The target is the antitoxin component of a toxin-antitoxin system from Weissella, or possibly one domain of it.

Target sequence: MENNNKDIRYLKAMLQFVDEIQEIASRQPLVDILDKPDVELSAIMMKLTQIGELVGRLSFNTIENYPDVPWIQIKGLRNTIVHEYEKVDREQLKDVITTDLDSLKDMLNDVVRNELRRTRNEF

Starting nanobody, numbered sequentially along the chain: QVQLVESGGGLVQAEGSLRLSCLVSGDDFKTSVLGWYRQAPGKQREFVARILTSIFKDYADSVRGRFTISKDNSKKTLYLQMGSLQPEDTAVYYCRLGRRGDYWGQGTQVTVSS

All structures and binding outcomes here are predictions from modelled interfaces, not measurements.

The first mutant changes valine 33 to isoleucine in the binder's CDR1, where the valine rests against target Asp68. It looks, by prediction, like a worse binder than the starting design, which remains the reference. No reliable binding arrangement emerges, so it is only an inference that the extra methyl group crowds this site.

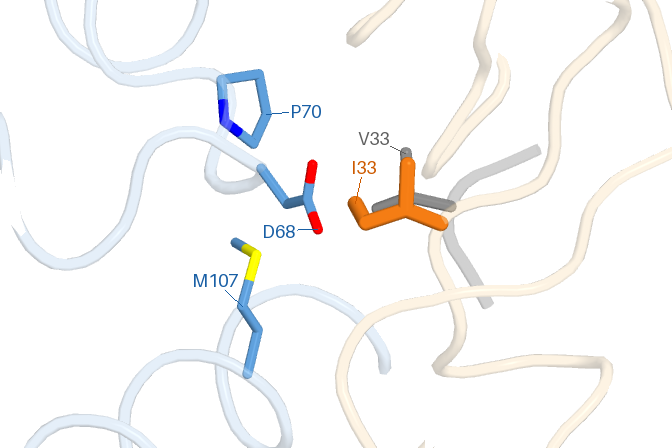
Valine 33 to isoleucine, with the old side chain in gray, the new one in orange, and target Asp68, Pro70 and Met107 in blue. In every panel, a dashed line is a polar contact in that particular model; the discussion ignores those that don't recur across predictions.

In CDR3, arginine 96 to lysine alters a residue that forms a salt bridge with target Asp68. Predicted affinity is diminished, and the reference stands. The model cannot place this mutant with confidence. Since lysine keeps the positive charge, the site may depend on the reach and paired hydrogen-bond donors of arginine.

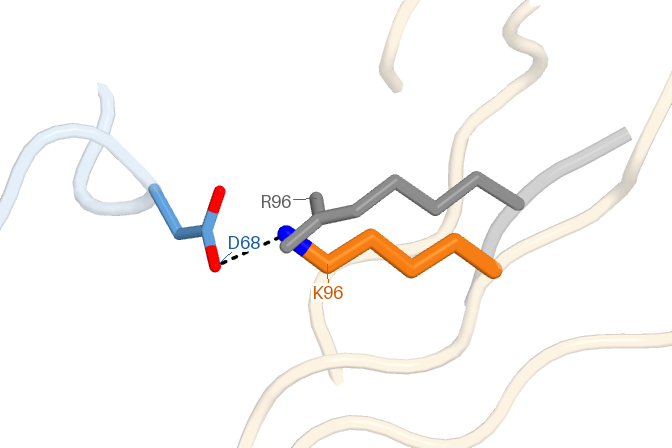
Arginine 96 to lysine, with target Asp68.

Threonine 31 to asparagine changes a CDR1 residue that only grazes target Ser103 and Asp106. The computed affinity is higher, and this mutant becomes the reference. Asn31 forms a hydrogen bond with Ser103, probably because its amide extends farther toward the target helix than the threonine hydroxyl does.

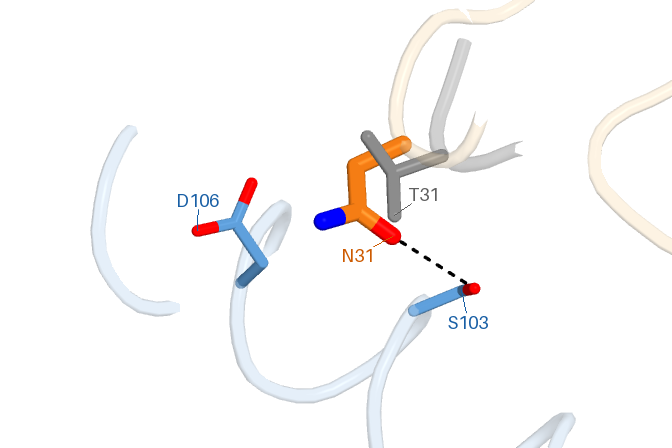
Threonine 31 to asparagine, with target Ser103 and Asp106.

Asparagine 31 to histidine then replaces the amide bonded to target Ser103. This sequence is predicted to bind about as tightly as the reference, which keeps Asn31. Histidine also bonds to Ser103 and lies against target Asp102, Ser103 and Asp106. The shared hydrogen bond appears to matter more than the added surface.

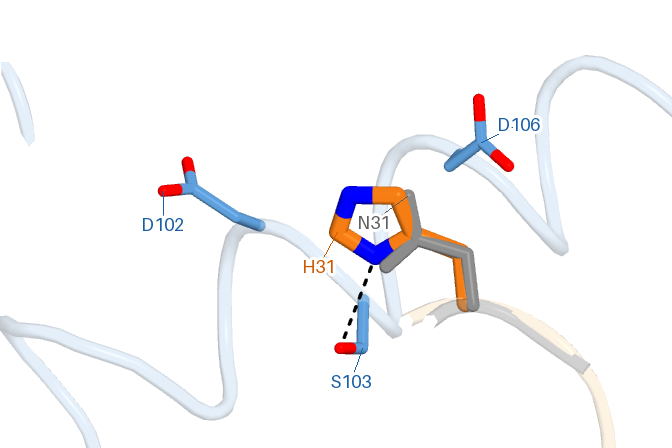
Asparagine 31 to histidine, with target Asp102, Ser103 and Asp106.

Glycine 98 to arginine introduces a long, charged side chain where CDR3 just brushes target Asp68. With this change, the target is expected to be held far more weakly, and it is discarded. The modelled complex is uncertain. Despite the nearby acid, the loop may lack room for a side chain or need a conformation that favors glycine.

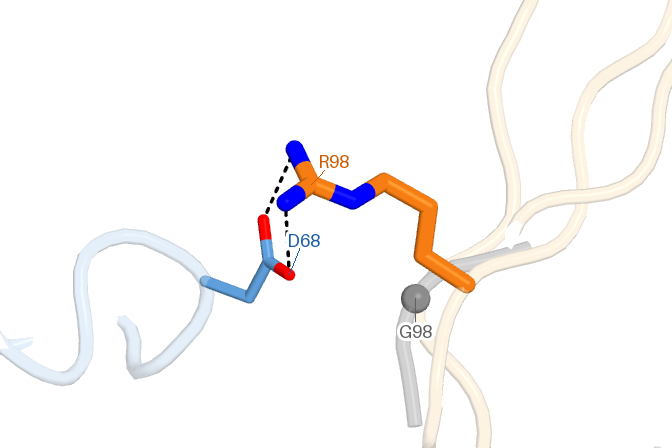
Glycine 98 to arginine, with target Asp68.

Arginine 99 to glycine removes the next CDR3 side chain, which leans on target Asp106 and forms salt bridges with Asp106 and Asp110. The mutant looks like a worse binder in the model and is set aside. Gly99 bonds to target Asp68 through its backbone, but having no side chain plausibly leaves the helix uncovered and the loop more mobile.

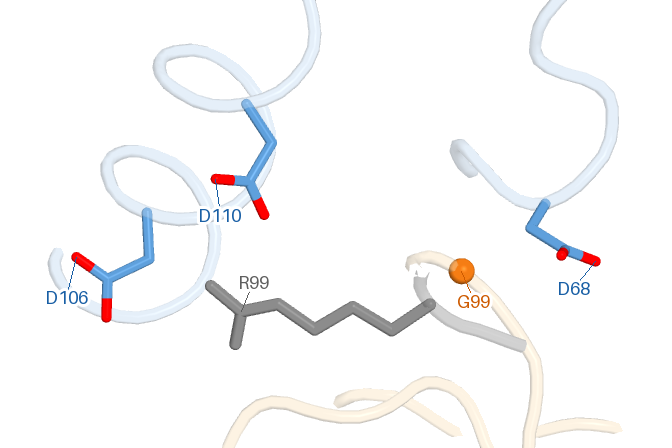
Arginine 99 to glycine, with target Asp68, Asp106 and Asp110.

Arginine 99 to asparagine substitutes a short, neutral amide for the same partner of target Asp106 and Asp110. Predicted affinity is roughly retained, and the reference is unchanged. Asn99 makes only glancing contact with target Asp68 and Met107, while binder Arg100 no longer sits near the like charge of target Arg113. Either the salt bridges contribute little or relief of that repulsion offsets their loss.

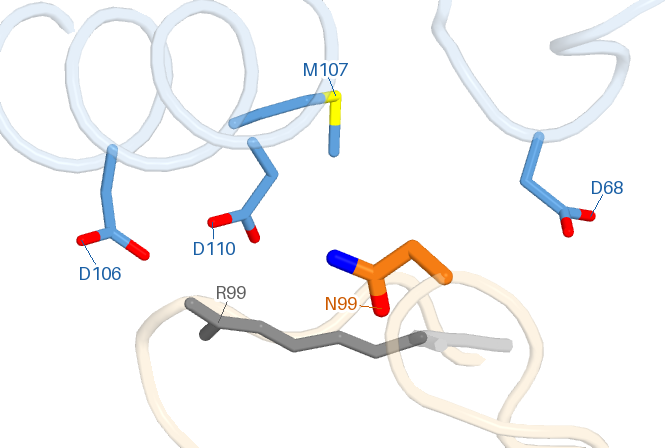
Arginine 99 to asparagine, with target Asp68, Asp106, Met107 and Asp110.

Aspartate 58 to arginine reverses the charge of a CDR2 residue in light contact with target Gln73. Computed affinity is far lower than that of the reference, so Asp58 stays. No trustworthy complex is obtained, and the slight original contact does not explain so large an effect.

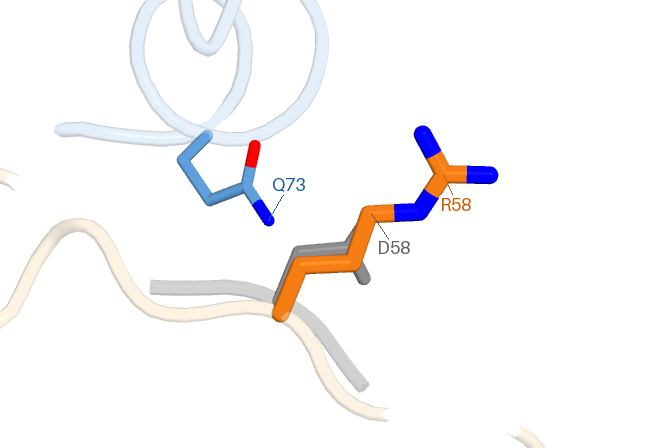
Aspartate 58 to arginine, with target Gln73.

Valine 33 to threonine exchanges a methyl group for a hydroxyl in the binder residue lying against target Asp68 and Met107. This sequence is predicted to bind more tightly and becomes the reference, carrying Asn31 and Thr33. The threonine still rests on Asp68 and now bonds to its backbone. The likely advantage is a polar interaction gained without added bulk.

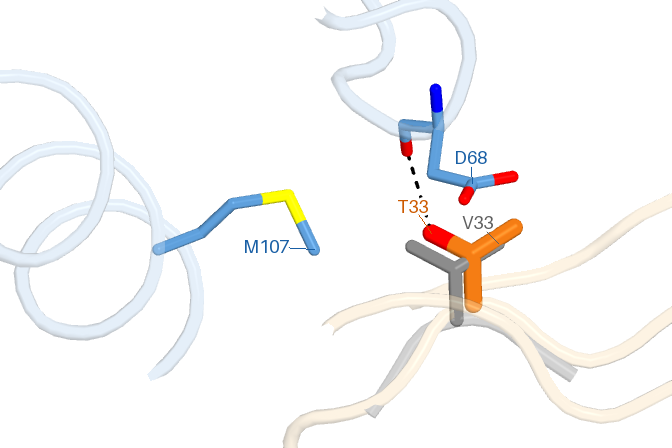
Valine 33 to threonine, with target Asp68 and Met107.

Phenylalanine 56 to tyrosine adds a hydroxyl to the CDR2 ring nestled among target Pro70, Gln73, Ile74, Leu77, Asp100 and Leu104. If it were adopted, the expected hold on the target would be far weaker, so Phe56 remains. The model finds no convincing placement. This largely nonpolar pocket probably offers the hydroxyl too little space or no suitable partner.

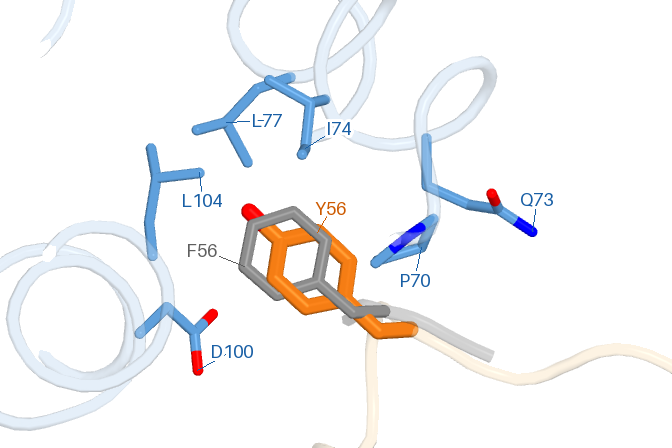
Phenylalanine 56 to tyrosine, with target Pro70, Gln73, Ile74, Leu77, Asp100 and Leu104.

Phenylalanine 56 to leucine puts a smaller aliphatic group in the pocket that the ring occupies. The mutant looks neither better nor worse in predicted binding, and the reference keeps Phe56. Leu56 contacts only target Gln73 and Ile74, but its neighbors adjust. Binder Thr53 gains a hydrogen bond to target Asp100, and binder Ile55 leaves Asp100 for target Leu77 and Gln92. These shifts may compensate for the missing ring.

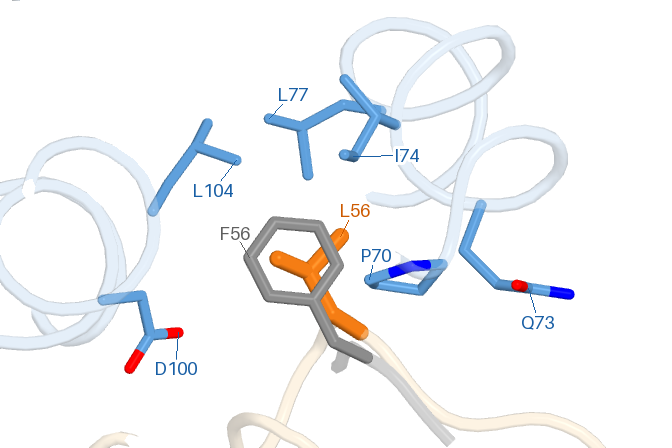
Phenylalanine 56 to leucine, with target Pro70, Gln73, Ile74, Leu77, Asp100 and Leu104.

Threonine 33 to isoleucine removes the binder hydroxyl bonded to the backbone of target Asp68. Predicted affinity is greatly diminished, and Thr33 is kept. Ile33 touches target Asp68 and Pro70 without that bond. Binder Ile55 gains contact with target Leu77 and Gln92, but binder Arg99 loses its packing on target Asp106 and Met107 and its bond to the Asp106 backbone. The larger side chain seems both to forfeit a polar anchor and to shift the interface.

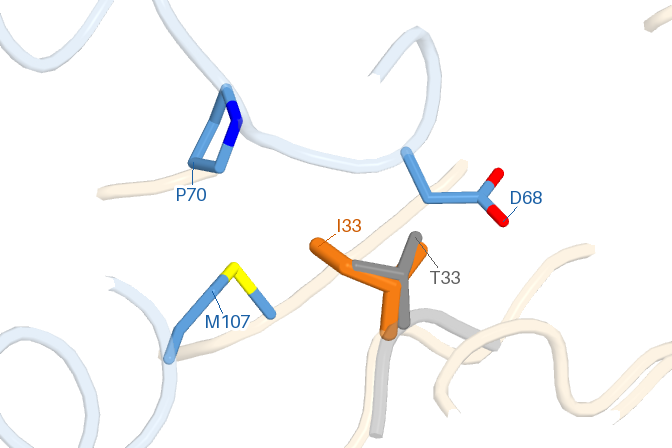
Threonine 33 to isoleucine, with target Asp68, Pro70 and Met107.

Asparagine 31 to lysine places a positive charge where the binder bonds to target Ser103 and touches Asp106. Computed affinity is far lower, and the change is dropped. Lys31 forms a salt bridge with Asp106 but abandons Ser103, while binder Arg99 loses its own salt bridge and other contacts with Asp106. Lysine apparently competes for an acid already engaged, at the cost of the bond that asparagine and histidine both supply.

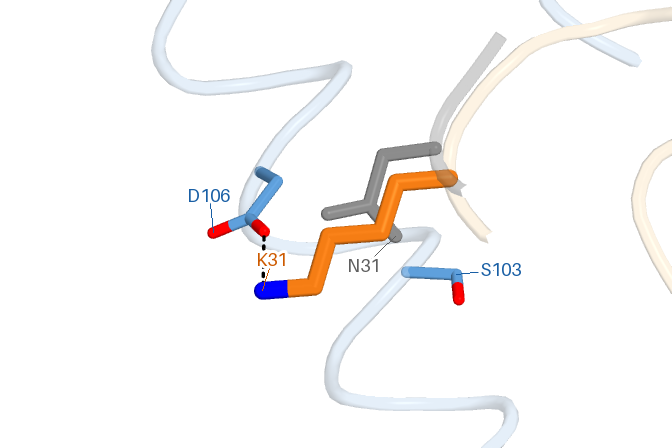
Asparagine 31 to lysine, with target Ser103 and Asp106.

Threonine 53 to arginine lengthens a CDR2 residue that sits against target Asp100. The resulting sequence is predicted to bind far more loosely and is not carried forward. Its position on the target cannot be established. A compact residue already touches the helix here, so arginine may be too large to exploit the nearby negative charge.

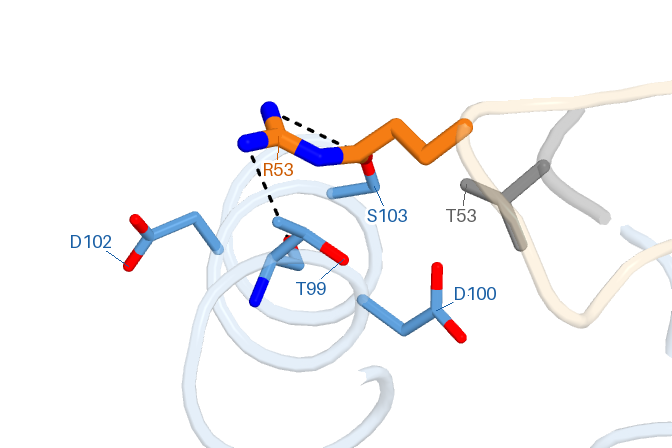
Threonine 53 to arginine, with target Thr99, Asp100, Asp102 and Ser103.

Glycine 98 to serine adds a small polar side chain where the binder skims target Asp68. With serine in place, the target is expected to be held far more weakly, so Gly98 stays. Again no dependable complex emerges. The similar outcomes of serine and arginine suggest a need for glycine itself, whether for its size or its backbone freedom.

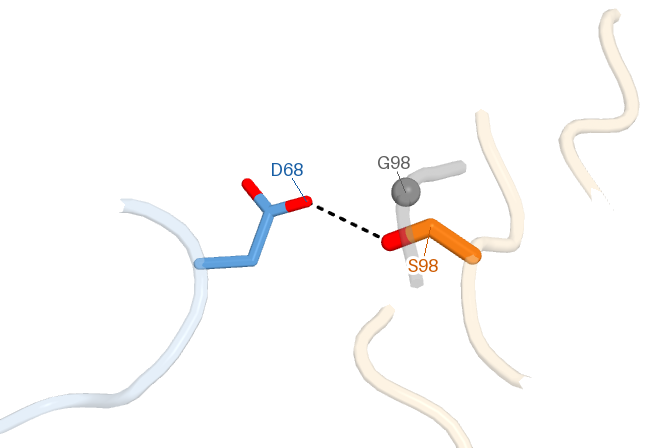
Glycine 98 to serine, with target Asp68.

Phenylalanine 56 to isoleucine replaces the ring that spans the target pocket from Pro70 to Leu104. The mutant looks like a far worse binder in the model, and the reference stands. Ile56 touches only target Pro70 and Leu77. Binder Thr53 and Ile55 adjust as they do with leucine, and binder Arg99 loses contact with target Met107. Branching next to the backbone may keep isoleucine from reaching target Ile74, which phenylalanine and leucine both contact.

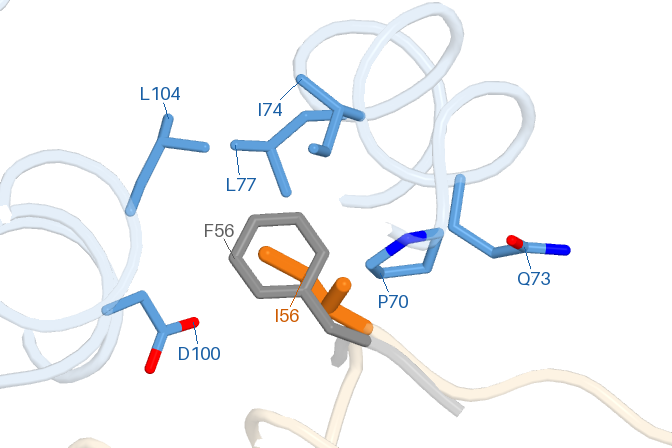
Phenylalanine 56 to isoleucine, with target Pro70, Gln73, Ile74, Leu77, Asp100 and Leu104.

Arginine 99 to phenylalanine changes a binder residue that forms salt bridges with target Asp106 and Asp110, bonds to the Asp106 backbone and lies against Asp106 and Met107. Predicted affinity is improved, and this mutant becomes the reference. Phe99 packs against target Asp68, Val69, Met107, Asp110 and Val111, and its backbone bonds to Asp68. Binder Arg100 is also no longer close to target Arg113. Glycine makes the same backbone bond and asparagine gives the same charge relief, so the gain most likely comes from the ring covering nonpolar surface.

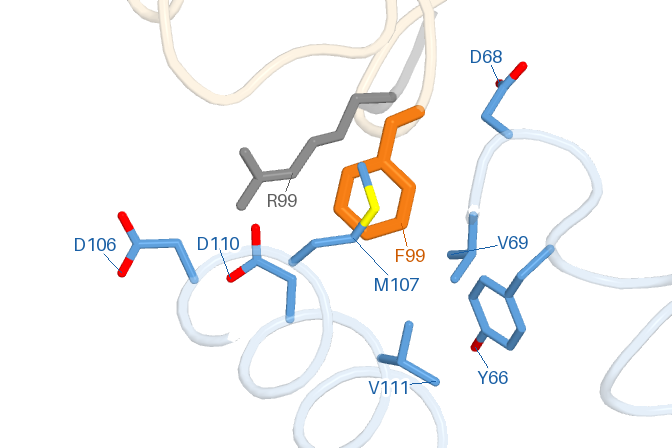
Arginine 99 to phenylalanine, with target Tyr66, Asp68, Val69, Asp106, Met107, Asp110 and Val111.

Phenylalanine 56 to isoleucine is next made alongside Phe99, in a reference where Phe56 contacts target Pro70, Gln73, Ile74, Leu77 and Leu104. Computed affinity is lower, and the ring is retained. Ile56 reaches Pro70, Gln73 and Leu77 but misses Ile74 and Leu104. Binder Arg50 gains contact with Pro70, while binder Phe99 no longer packs against target Asp68. The penalty is milder than before, but isoleucine still seems to fill the pocket poorly.

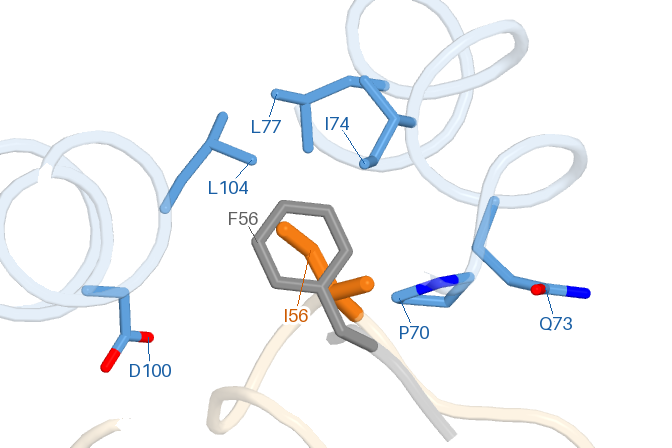
Phenylalanine 56 to isoleucine in the Phe99 background, with target Pro70, Gln73, Ile74, Leu77, Asp100 and Leu104.

Threonine 33 to lysine brings a positive charge to the binder position that rests on target Asp68 and bonds to its backbone. This sequence is predicted to bind far more loosely, and Thr33 is kept. No credible arrangement is found. As with isoleucine, the side chain probably exceeds the available space, and Asp68 already has a charged partner in binder Arg96.

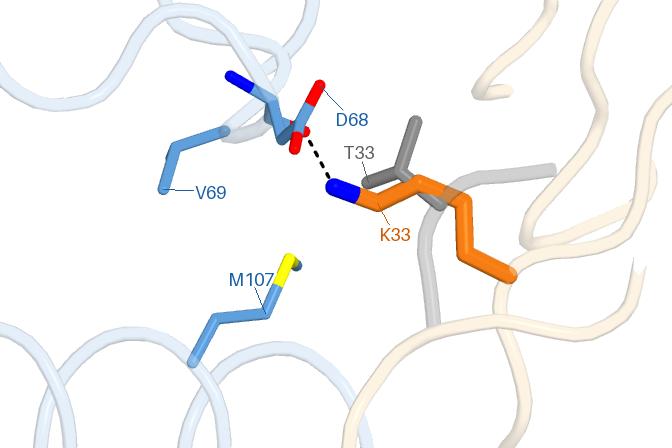
Threonine 33 to lysine, with target Asp68, Val69 and Met107.

The best design overall combines threonine 31 to asparagine, valine 33 to threonine and arginine 99 to phenylalanine. It is predicted to bind far better than the starting nanobody, and its interface is modelled with confidence.

Final sequence: QVQLVESGGGLVQAEGSLRLSCLVSGDDFKNSTLGWYRQAPGKQREFVARILTSIFKDYADSVRGRFTISKDNSKKTLYLQMGSLQPEDTAVYYCRLGFRGDYWGQGTQVTVSS

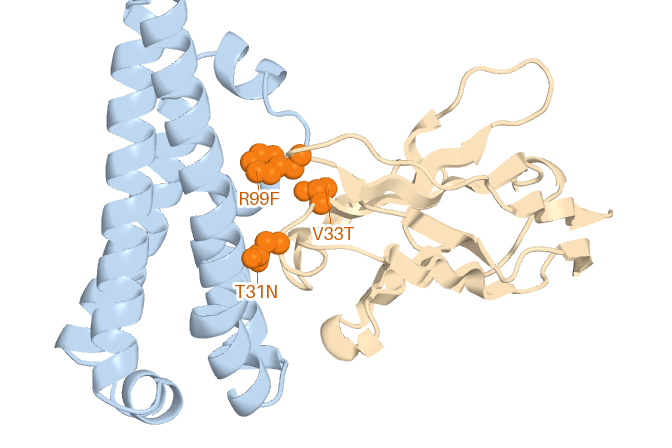
The final complex, with the target in pale blue, the binder in pale orange and the side chains that differ from the start as orange spheres.

Against this target, the predictions favor close-fitting polar groups combined with well-placed aromatic rings. The target loop around Asp68 is met by a small hydroxyl at binder position 33, a salt bridge from binder Arg96 and a bond from binder Arg50 to the Pro67 backbone, with glycine preferred at binder position 98. Target Ser103 is best served by a hydrogen-bonding residue at position 31, either asparagine or histidine.

The nonpolar surfaces favor phenylalanine at binder position 99, over target Val69, Met107 and Val111, and at position 56, in the pocket lined by target Pro70, Ile74, Leu77 and Leu104. Leucine is tolerated at 56. Binder Leu52, Thr53 and Ile55 complete the packing along the target helices, although only Thr53 is varied here.

The predictions disfavor larger residues at binder position 33, tyrosine or isoleucine at 56, lysine at 96, a side chain at 98 and the lack of one at 99. They also argue against adding positive charge simply because the target surface is acidic, since lysine at 31 or 33 and arginine at 53, 58 or 98 each sharply weaken modelled binding.